Sequence variants of a minibinder designed against GrdX

The target was the GrdX protein from Bacillota.

Target sequence: MLLLTNNEKFKQIENELNSNKLNLEYQDITYIEILEKARDLIHKGYKLLTHPLYGSVKPNETLYRSVVLEEAEEFDIQSLLLIEEAIVTAEKFKKNKMTPNWTESVKDDFRVIDFDLIKKTIDRIFQ

Starting binder sequence: SMYEIMEERRRILAILINFLDDWLEDAYYTKKEKKEIRIIKKIAQSLLFDIEERGLYVSEEAVSNVIDLVSKFFIIK

The two are predicted to dock like this:
């Protein structure tokens, strides 16, 4: 399994992730670039285990996105449909509204909430 | 400081409520799931009200429990 993320807080628990056979793929890239990389992985035979938009925190407000994927035996059309819709939605919001110029404190709140949500989601997957 | 701790918890709760509001508008979630989302939103709003309007202490555990309830909705299966 793979955790694809631009949230650096996950580096702090990389050993814990690896012990659950979850490989960390951290990259200092944009929110939309994370979604595009997830799409590339789906075309290579991965499937989504988590929703790529979290049901849609407005893509123009947060800088951070984390996605859990797993290798699939067959091409997963449901994952492709979800990621394509997510990219369209994210691009639409970015064109209509600029990401606010958040203070470092607010950016850290977005990193904390993304980390806490995904960590708890991962814990549910491995139960 | 206690003030800074409570400000952080207030901001986290506000962000969670925004997630839940956006999810209520999202066609991905079923009617049953949206009913659950509304309940979680009421819990988060009650905690936020306790901080903002009553000046009450809200524990890290209370915020963590809201985050845990929300995490269910990230799993596709």
């Amino acid at each position: 399994m793979l955790l694809l993320t631009n949230n650096e807080k996950f580096k702090q628990i990389e050993n814990e992730l690896n012990s659950n056979k979850l490989n960390l793929e951290y990259q200092d890239i944009t929110y939309i670039e994370i979604l595009e990389k997830a799409r590339d992985l789906i075309h290579k035979g991965y499937k989504l285990l988590t929703h790529p938009l979290y049901g849609s925190v407005k893509p123009n407000e947060t800088l951070y996105r984390s996605v859990v994927l797993e290798e699939a035996e067959e091409f997963d059309i449901q994952s492709l449909l979800l990621i394509e819709e997510a990219i369209v939605t994210a691009e639409k919001f970015k064109k209509n509204k600029m990401t606010p110029n958040w203070t470092e404190s607010v950016k850290d709140d977005f990193r904390v909430i993304d980390f806490d949500l995904i960590k708890k989601t991962i814990d549910r997957i491995f139960q | 400081s206690m003030y800074e701790i409570m400000e952080e918890r207030r901001r986290i709760l506000a962000i969670l409520i925004n997630f839940l509001d956006d999810w209520l508008e999202d066609a991905y979630y079923t009617k049953k799931e949206k009913k659950e989302i509304r309940i979680i939103k009421k819990i988060a709003q009650s905690l936020l009200f306790d901080i903002e309007e009553r000046g009450l202490y809200v524990s890290e555990e209370a915020v963590s429990n809201v985050i845990d309830l929300v995490s269910k909705f990230f799993i596709i299966k």

All structures and changes in binding described here were computed predictions, not measurements.

Round 1. Within the binder, the S64->D change did not appreciably alter predicted affinity for the target. In helix 3, S64 had formed a hydrogen bond with target K120, and the aspartate made a salt bridge to the same lysine. One polar interaction thus replaced another, and the added charge brought no evident advantage. The starting sequence remained the best design so far.

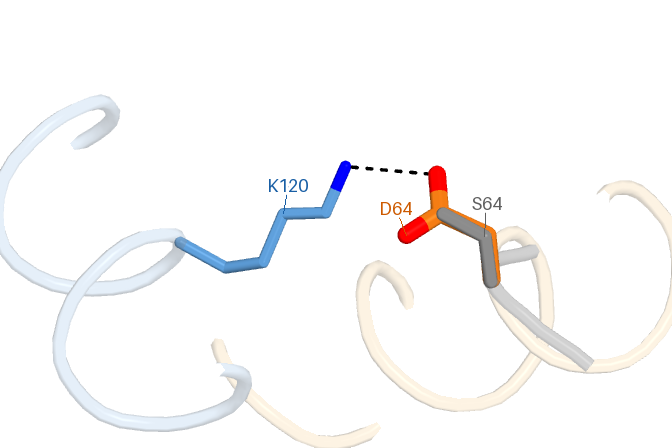
Binder change S64->D beside target K120, with the old side chain in gray, the new one in orange and target residues in blue. Here and below, any dashes link polar atoms that lie close in one sampled model; the text goes by what most predictions agree on, which may be fewer bonds.

Round 2. Introduced into the binder, D26->E gave a predicted affinity that was essentially conserved. This loop aspartate had rested against target G55, whereas the longer glutamate only grazed target V57. Binder S71 also lost a backbone hydrogen bond to target T121. Neither difference seemed to matter much, and D26 was retained.

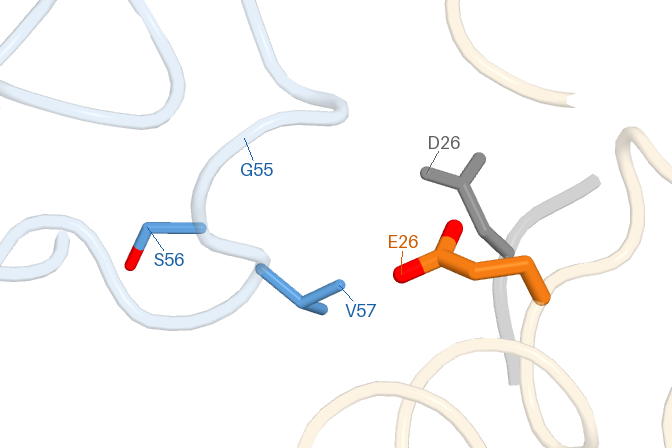
Binder change D26->E with target G55, S56 and V57.

Round 3. Once F74->Y and I75->R were both in the sequence, predicted affinity was far lower. Binder F74, at the end of helix 3, had made a backbone hydrogen bond with target H51 and lain against target Y54, L117, I118 and T121. Binder I75, in the following loop, had contacted target T121, R124 and I125. The variant could not be placed reliably, so its contacts were unknown. Adding a hydroxyl and a charge near this largely nonpolar surface was plausibly unfavorable, as was bringing an arginine toward target R124, but the two changes were not separated. Both were discarded.

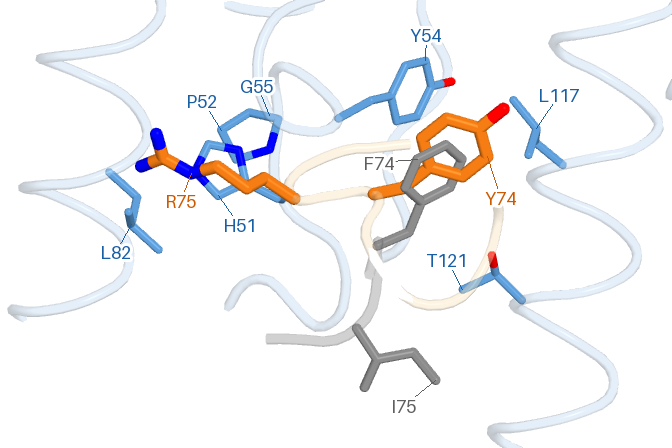
The F74->Y and I75->R variant laid onto the earlier design's pose, with target H51, Y54, L117, T121 and nearby residues.

Round 4. The K72->E change left the binder's computed affinity about where it had been. Both lysine and glutamate at this helix 3 position made only glancing contact with target R124, which probably explained why reversing the charge had so little effect. The change was not kept.

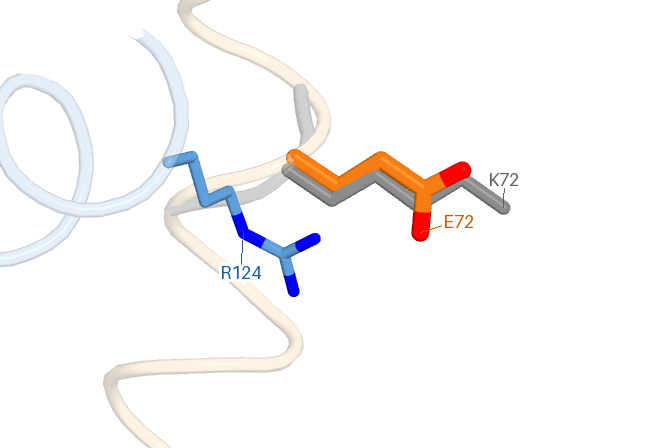
Binder change K72->E next to target R124.

Round 5. Placed in the binder, Y29->F gave much the same modelled affinity. The loop tyrosine had leaned on target G55, while phenylalanine, lacking the hydroxyl, found no consistent partner on the target. Binder I67 also lost its contact with target I113. These contacts appeared to be dispensable, but with nothing gained, Y29 stayed.

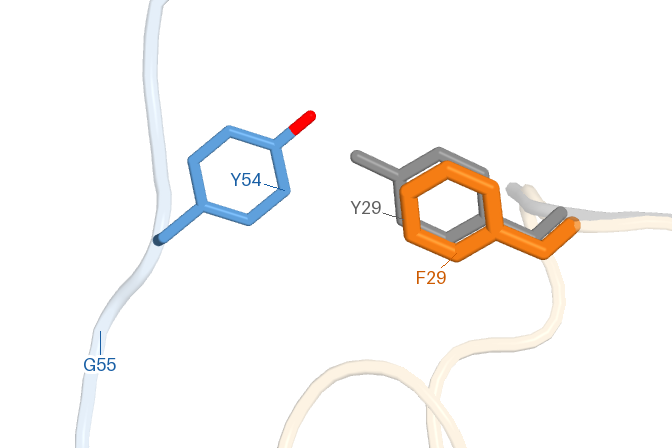
Binder change Y29->F near target Y54 and G55.

Round 6. With I67->W in the sequence, affinity was predicted to be lower. From helix 3, the isoleucine had fitted against target I113, D116, L117 and K120. No dependable bound arrangement emerged for the tryptophan variant. The large indole may have been too bulky for a site where two helices met closely, although no contacts were available to confirm this. I67 was retained.

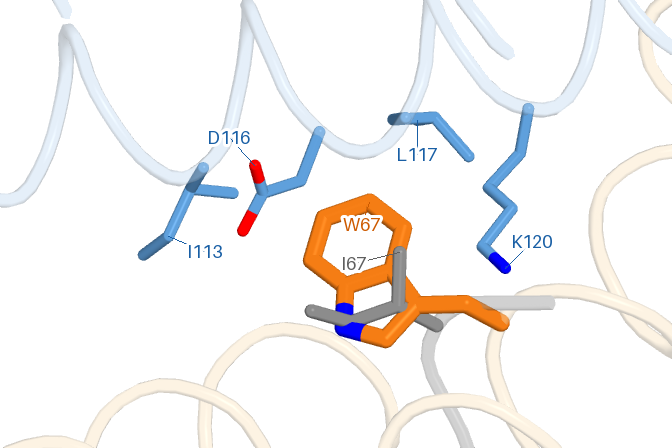
Binder change I67->W among target I113, D116, L117 and K120.

Round 7. Within the binder, Y28->L made little difference to expected affinity. The loop tyrosine had touched target H51 and L82, and leucine kept only the H51 contact. An aromatic ring reaching L82 therefore seemed unnecessary here. The starting sequence was still the best design so far.

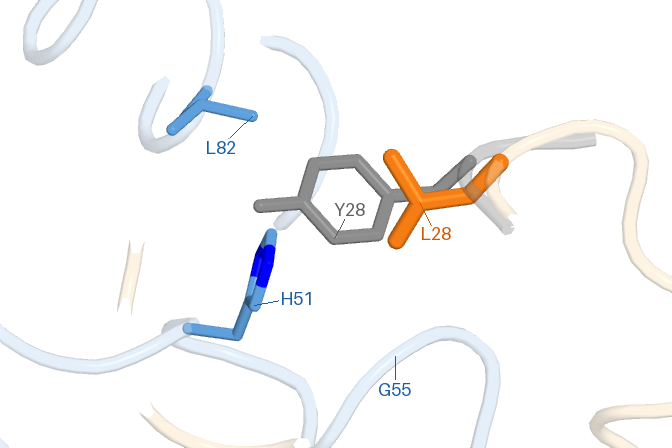
Binder change Y28->L with target H51, G55 and L82.

Round 8. Introduced into the binder, F74->L gave an improved predicted affinity. Leucine preserved the backbone hydrogen bond to target H51 and the packing against target Y54, L117 and T121, giving up only I118. In helix 1, binder I12 and F19 gained contacts with target I113 and Y54, respectively, and binder D22 gained a hydrogen bond to the backbone of target S56. Binder S71 lost its backbone hydrogen bond to target T121, and binder I76 its contact with target L82. A smaller side chain that was still nonpolar may have let helix 1 settle more closely onto the target. This variant became the best design so far.

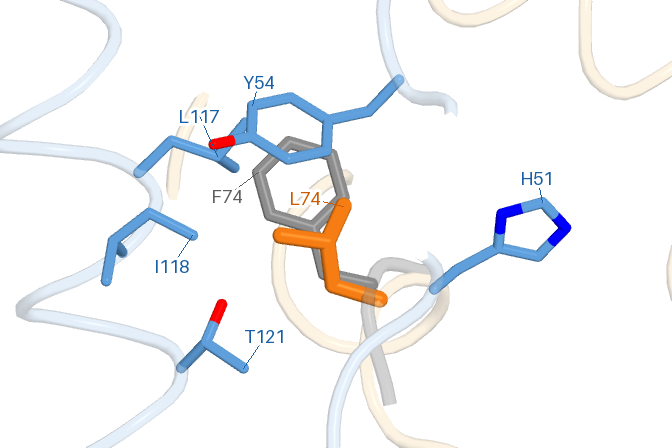
Binder change F74->L among target H51, Y54, L117, I118 and T121.

Round 9. Once I76->V was added to the L74 design, computed affinity was effectively unchanged. In the binder's terminal loop, valine kept the backbone hydrogen bond to target L49 and the contacts with target L48, L49 and T50, while trading H51 for L82. Binder F19, D22 and W23 lost interactions with target Y54, S56 and L53, respectively, at no apparent net cost. The shorter side chain was not adopted.

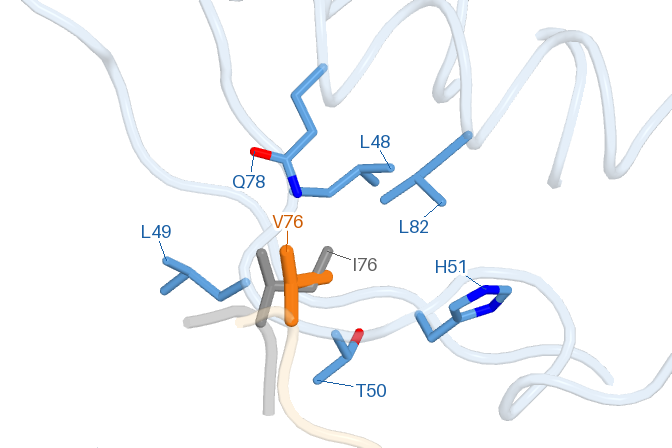
Binder change I76->V with target L48 to H51, Q78 and L82.

Round 10. Within the binder, the E8->K change increased predicted affinity for the target. The helix 1 glutamate had placed a negative charge close to target D109. Lysine instead lay against D109 and formed salt bridges with both target D108 and D109. Turning repulsion into attraction at this acidic patch was the likely source of the gain. K8 was carried forward together with L74.

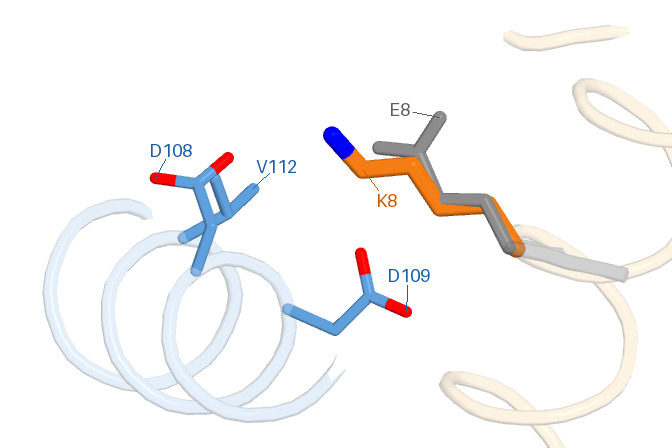
Binder change E8->K facing target D108, D109 and V112.

Round 11. Introduced together, D68->S and L74->E compromised the predicted affinity. In helix 3, serine kept the contact with target K120 and the backbone hydrogen bond to target R124, but lost the aspartate's salt bridge to R124. Binder E74 kept the backbone bond to target H51, lay against target Y54, L117 and T121, and formed a salt bridge with target R65. That new pairing may not have repaid the cost of holding a carboxylate among nonpolar groups, or the loss at position 68 may have been responsible. Neither change was kept.

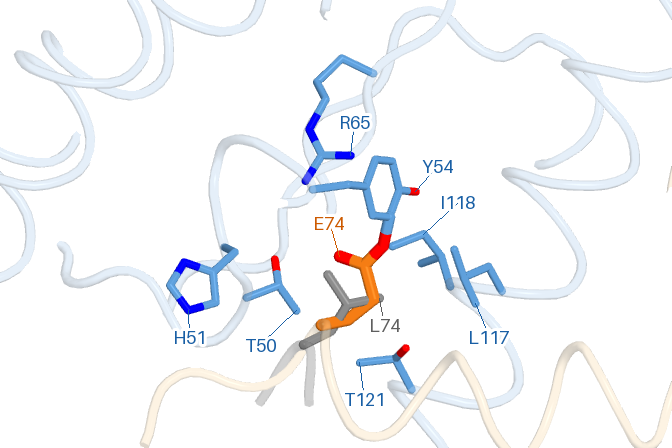
Binder change L74->E with target H51, Y54, R65, L117, T121 and their neighbors.

Round 12. When I76->V was put into the design carrying both K8 and L74, expected affinity stayed about the same. As in round 9, valine held the backbone bond to target L49 and exchanged target H51 for L82. Binder K8 also lost its packing against target D109. Valine was thus tolerated in both backgrounds without helping in either, and I76 remained.

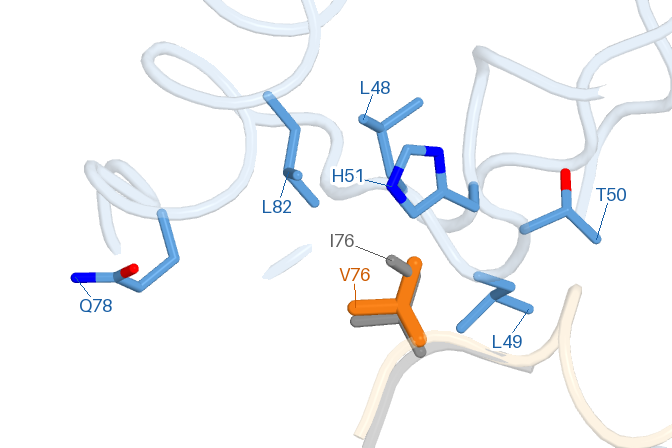
Binder change I76->V beside target L48, L49, T50, H51, Q78 and L82.

Round 13. The W23->M change did not noticeably shift the binder's modelled affinity. The helix 1 tryptophan had rested on target Y54, and methionine rested on the adjacent G55 instead. Binder D22 gained a contact with target K58, while binder K8 and I67 lost packing against target D109 and I113, respectively. A large aromatic group did not appear essential here, but the change was not taken up.

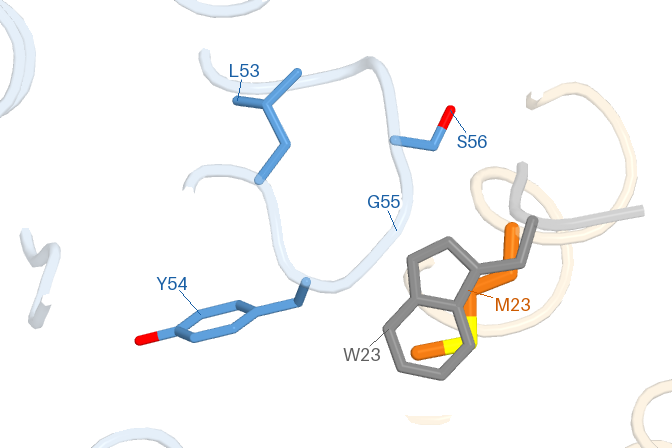
Binder change W23->M along target L53, Y54, G55 and S56.

Round 14. Introduced into helix 1, L16->M gave a predicted affinity that was largely preserved. Leucine had sat against target I113, which the more flexible methionine only brushed, and binder I67 lost its contact with the same residue. Somewhat looser packing around I113 seemed to be tolerated. L16 was retained.

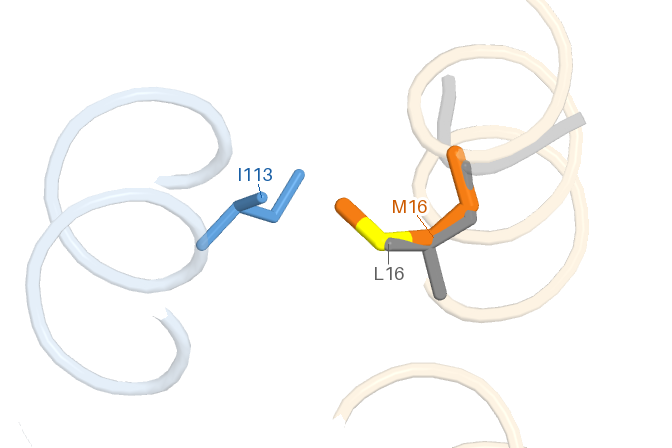
Binder change L16->M next to target I113.

Round 15. Once D22->L was in the sequence, computed affinity was nearly unchanged. The helix 1 aspartate had contacted target G55, S56 and V57 and formed a hydrogen bond with the V57 backbone. Leucine, whose side chain cannot make such a bond, scarcely reached V57, and binder Y28 lost its contact with target H51. The contacts did not explain why these losses cost so little. D22 stayed in place.

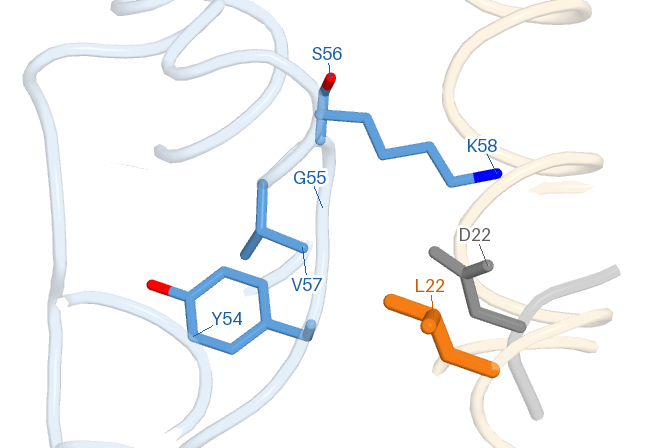
Binder change D22->L along target residues Y54 to K58.

Round 16. Within the binder, the paired changes I15->W and S71->L decreased predicted affinity. In helix 1, I15 had met target F110 and I113, but tryptophan met only I113. In helix 3, leucine lay against target L117, K120 and R124, giving up the serine's hydrogen bond to R124 and its contact with target T121. Binder L16, W23 and Y28 lost contacts with target I113, Y54 and H51, respectively, although Y28 gained target Q78 and binder L74 gained packing against H51. Such widespread shifts suggested that the added bulk disturbed the fit, without showing which change was responsible. Both were dropped.

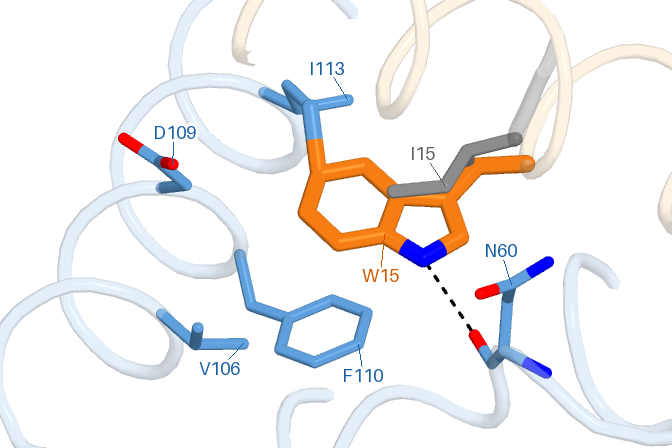
Binder change I15->W with target N60, V106, D109, F110 and I113.

Round 17. Placed in the binder, R11->N gave a similar expected affinity. The helix 1 arginine had contacted target V106 and D109 and formed a salt bridge with the latter, whereas asparagine offered D109 only a hydrogen bond. Binder D22 gained a hydrogen bond to target S56 and a salt bridge to target K58, which may have compensated, although binder K8, D22 and I67 each lost some packing. The design with K8 and L74 remained the best so far.

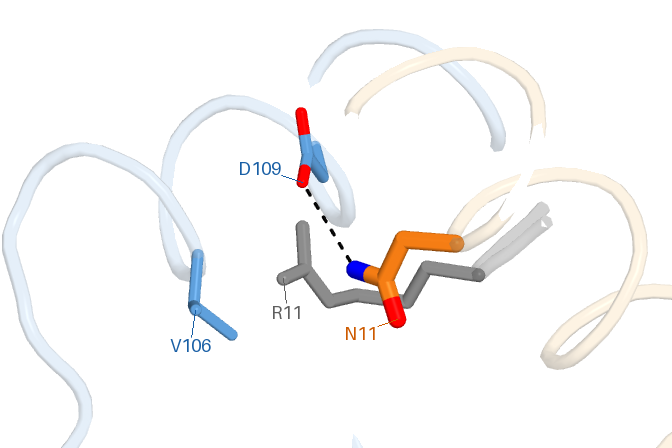
Binder change R11->N facing target V106 and D109.

Round 18. Once V70->M and I76->L were in the sequence, predicted affinity was far higher. In helix 3, V70 had packed against target L117, which methionine only skimmed. Binder L76 kept the backbone bond to target L49 and the contacts with target L48 to H51, and also reached target L82. Binder D22 gained packing and a salt bridge with target K58, and binder I12 gained a contact with target D109, while binder K8, F19 and I67 lost packing against target D109, Y54 and I113, respectively. Leucine's ability to touch H51 and L82 at once, which valine had lacked, may have helped. However, isoleucine had touched both in the starting design, and neither change was tested alone, so the gain could be assigned only to the pair. Both were kept.

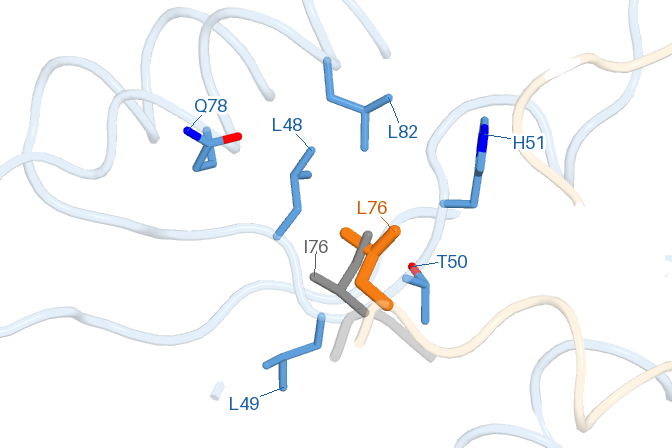
Binder change I76->L among target L48 to H51, Q78 and L82.

The best design overall came from round 18 and combined E8->K, V70->M, F74->L and I76->L. Its interface was modelled with confidence, and it was predicted to bind far better than the starting design.

Final binder sequence: SMYEIMEKRRRILAILINFLDDWLEDAYYTKKEKKEIRIIKKIAQSLLFDIEERGLYVSEEAVSNVIDLMSKFLILK

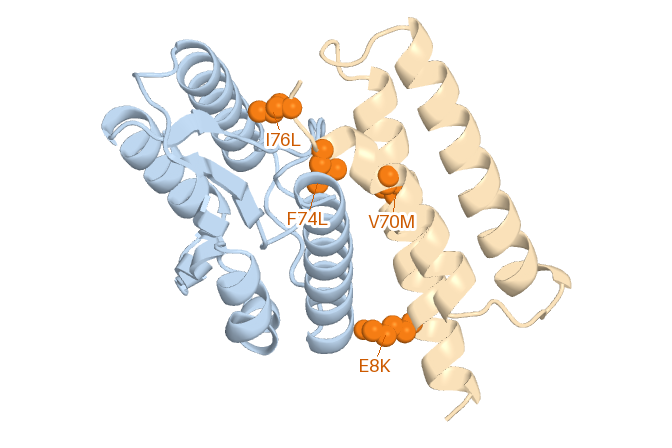
The whole final complex, with the target in pale blue, the binder in pale orange and the side chains that differ from the start as orange spheres.

Taken together, the predictions favored a binder that covered the nonpolar face of the target helix bearing F110, I113 and L117, using I12, I15 and L16 from helix 1 and I67 and L74 from helix 3. At binder position 74, leucine was preferred to phenylalanine. The backbones of binder positions 74 and 76 formed hydrogen bonds with target H51 and L49, and binder I75 lay between them against target T121, R124 and I125. Position 76 suited an aliphatic side chain, and the best result paired leucine there with methionine at position 70.

Around this core, the predictions favored complementary charge, most clearly lysine at binder position 8 opposite target D108 and D109. Binder D68 and S71 supplied polar partners for target R124, though their individual worth was not established. Binder positions 11, 16, 22, 23, 26, 28, 29, 64 and 72 each tolerated the one substitution tried, without benefit.

The predictions disfavored an acidic residue at binder position 8 and tryptophan at position 67. They also disfavored, as pairs, Y74 with R75, S68 with E74, and W15 with L71. The likely lesson was to keep the core nonpolar and moderate in size, and to place charges at its edge where the target offered opposite ones.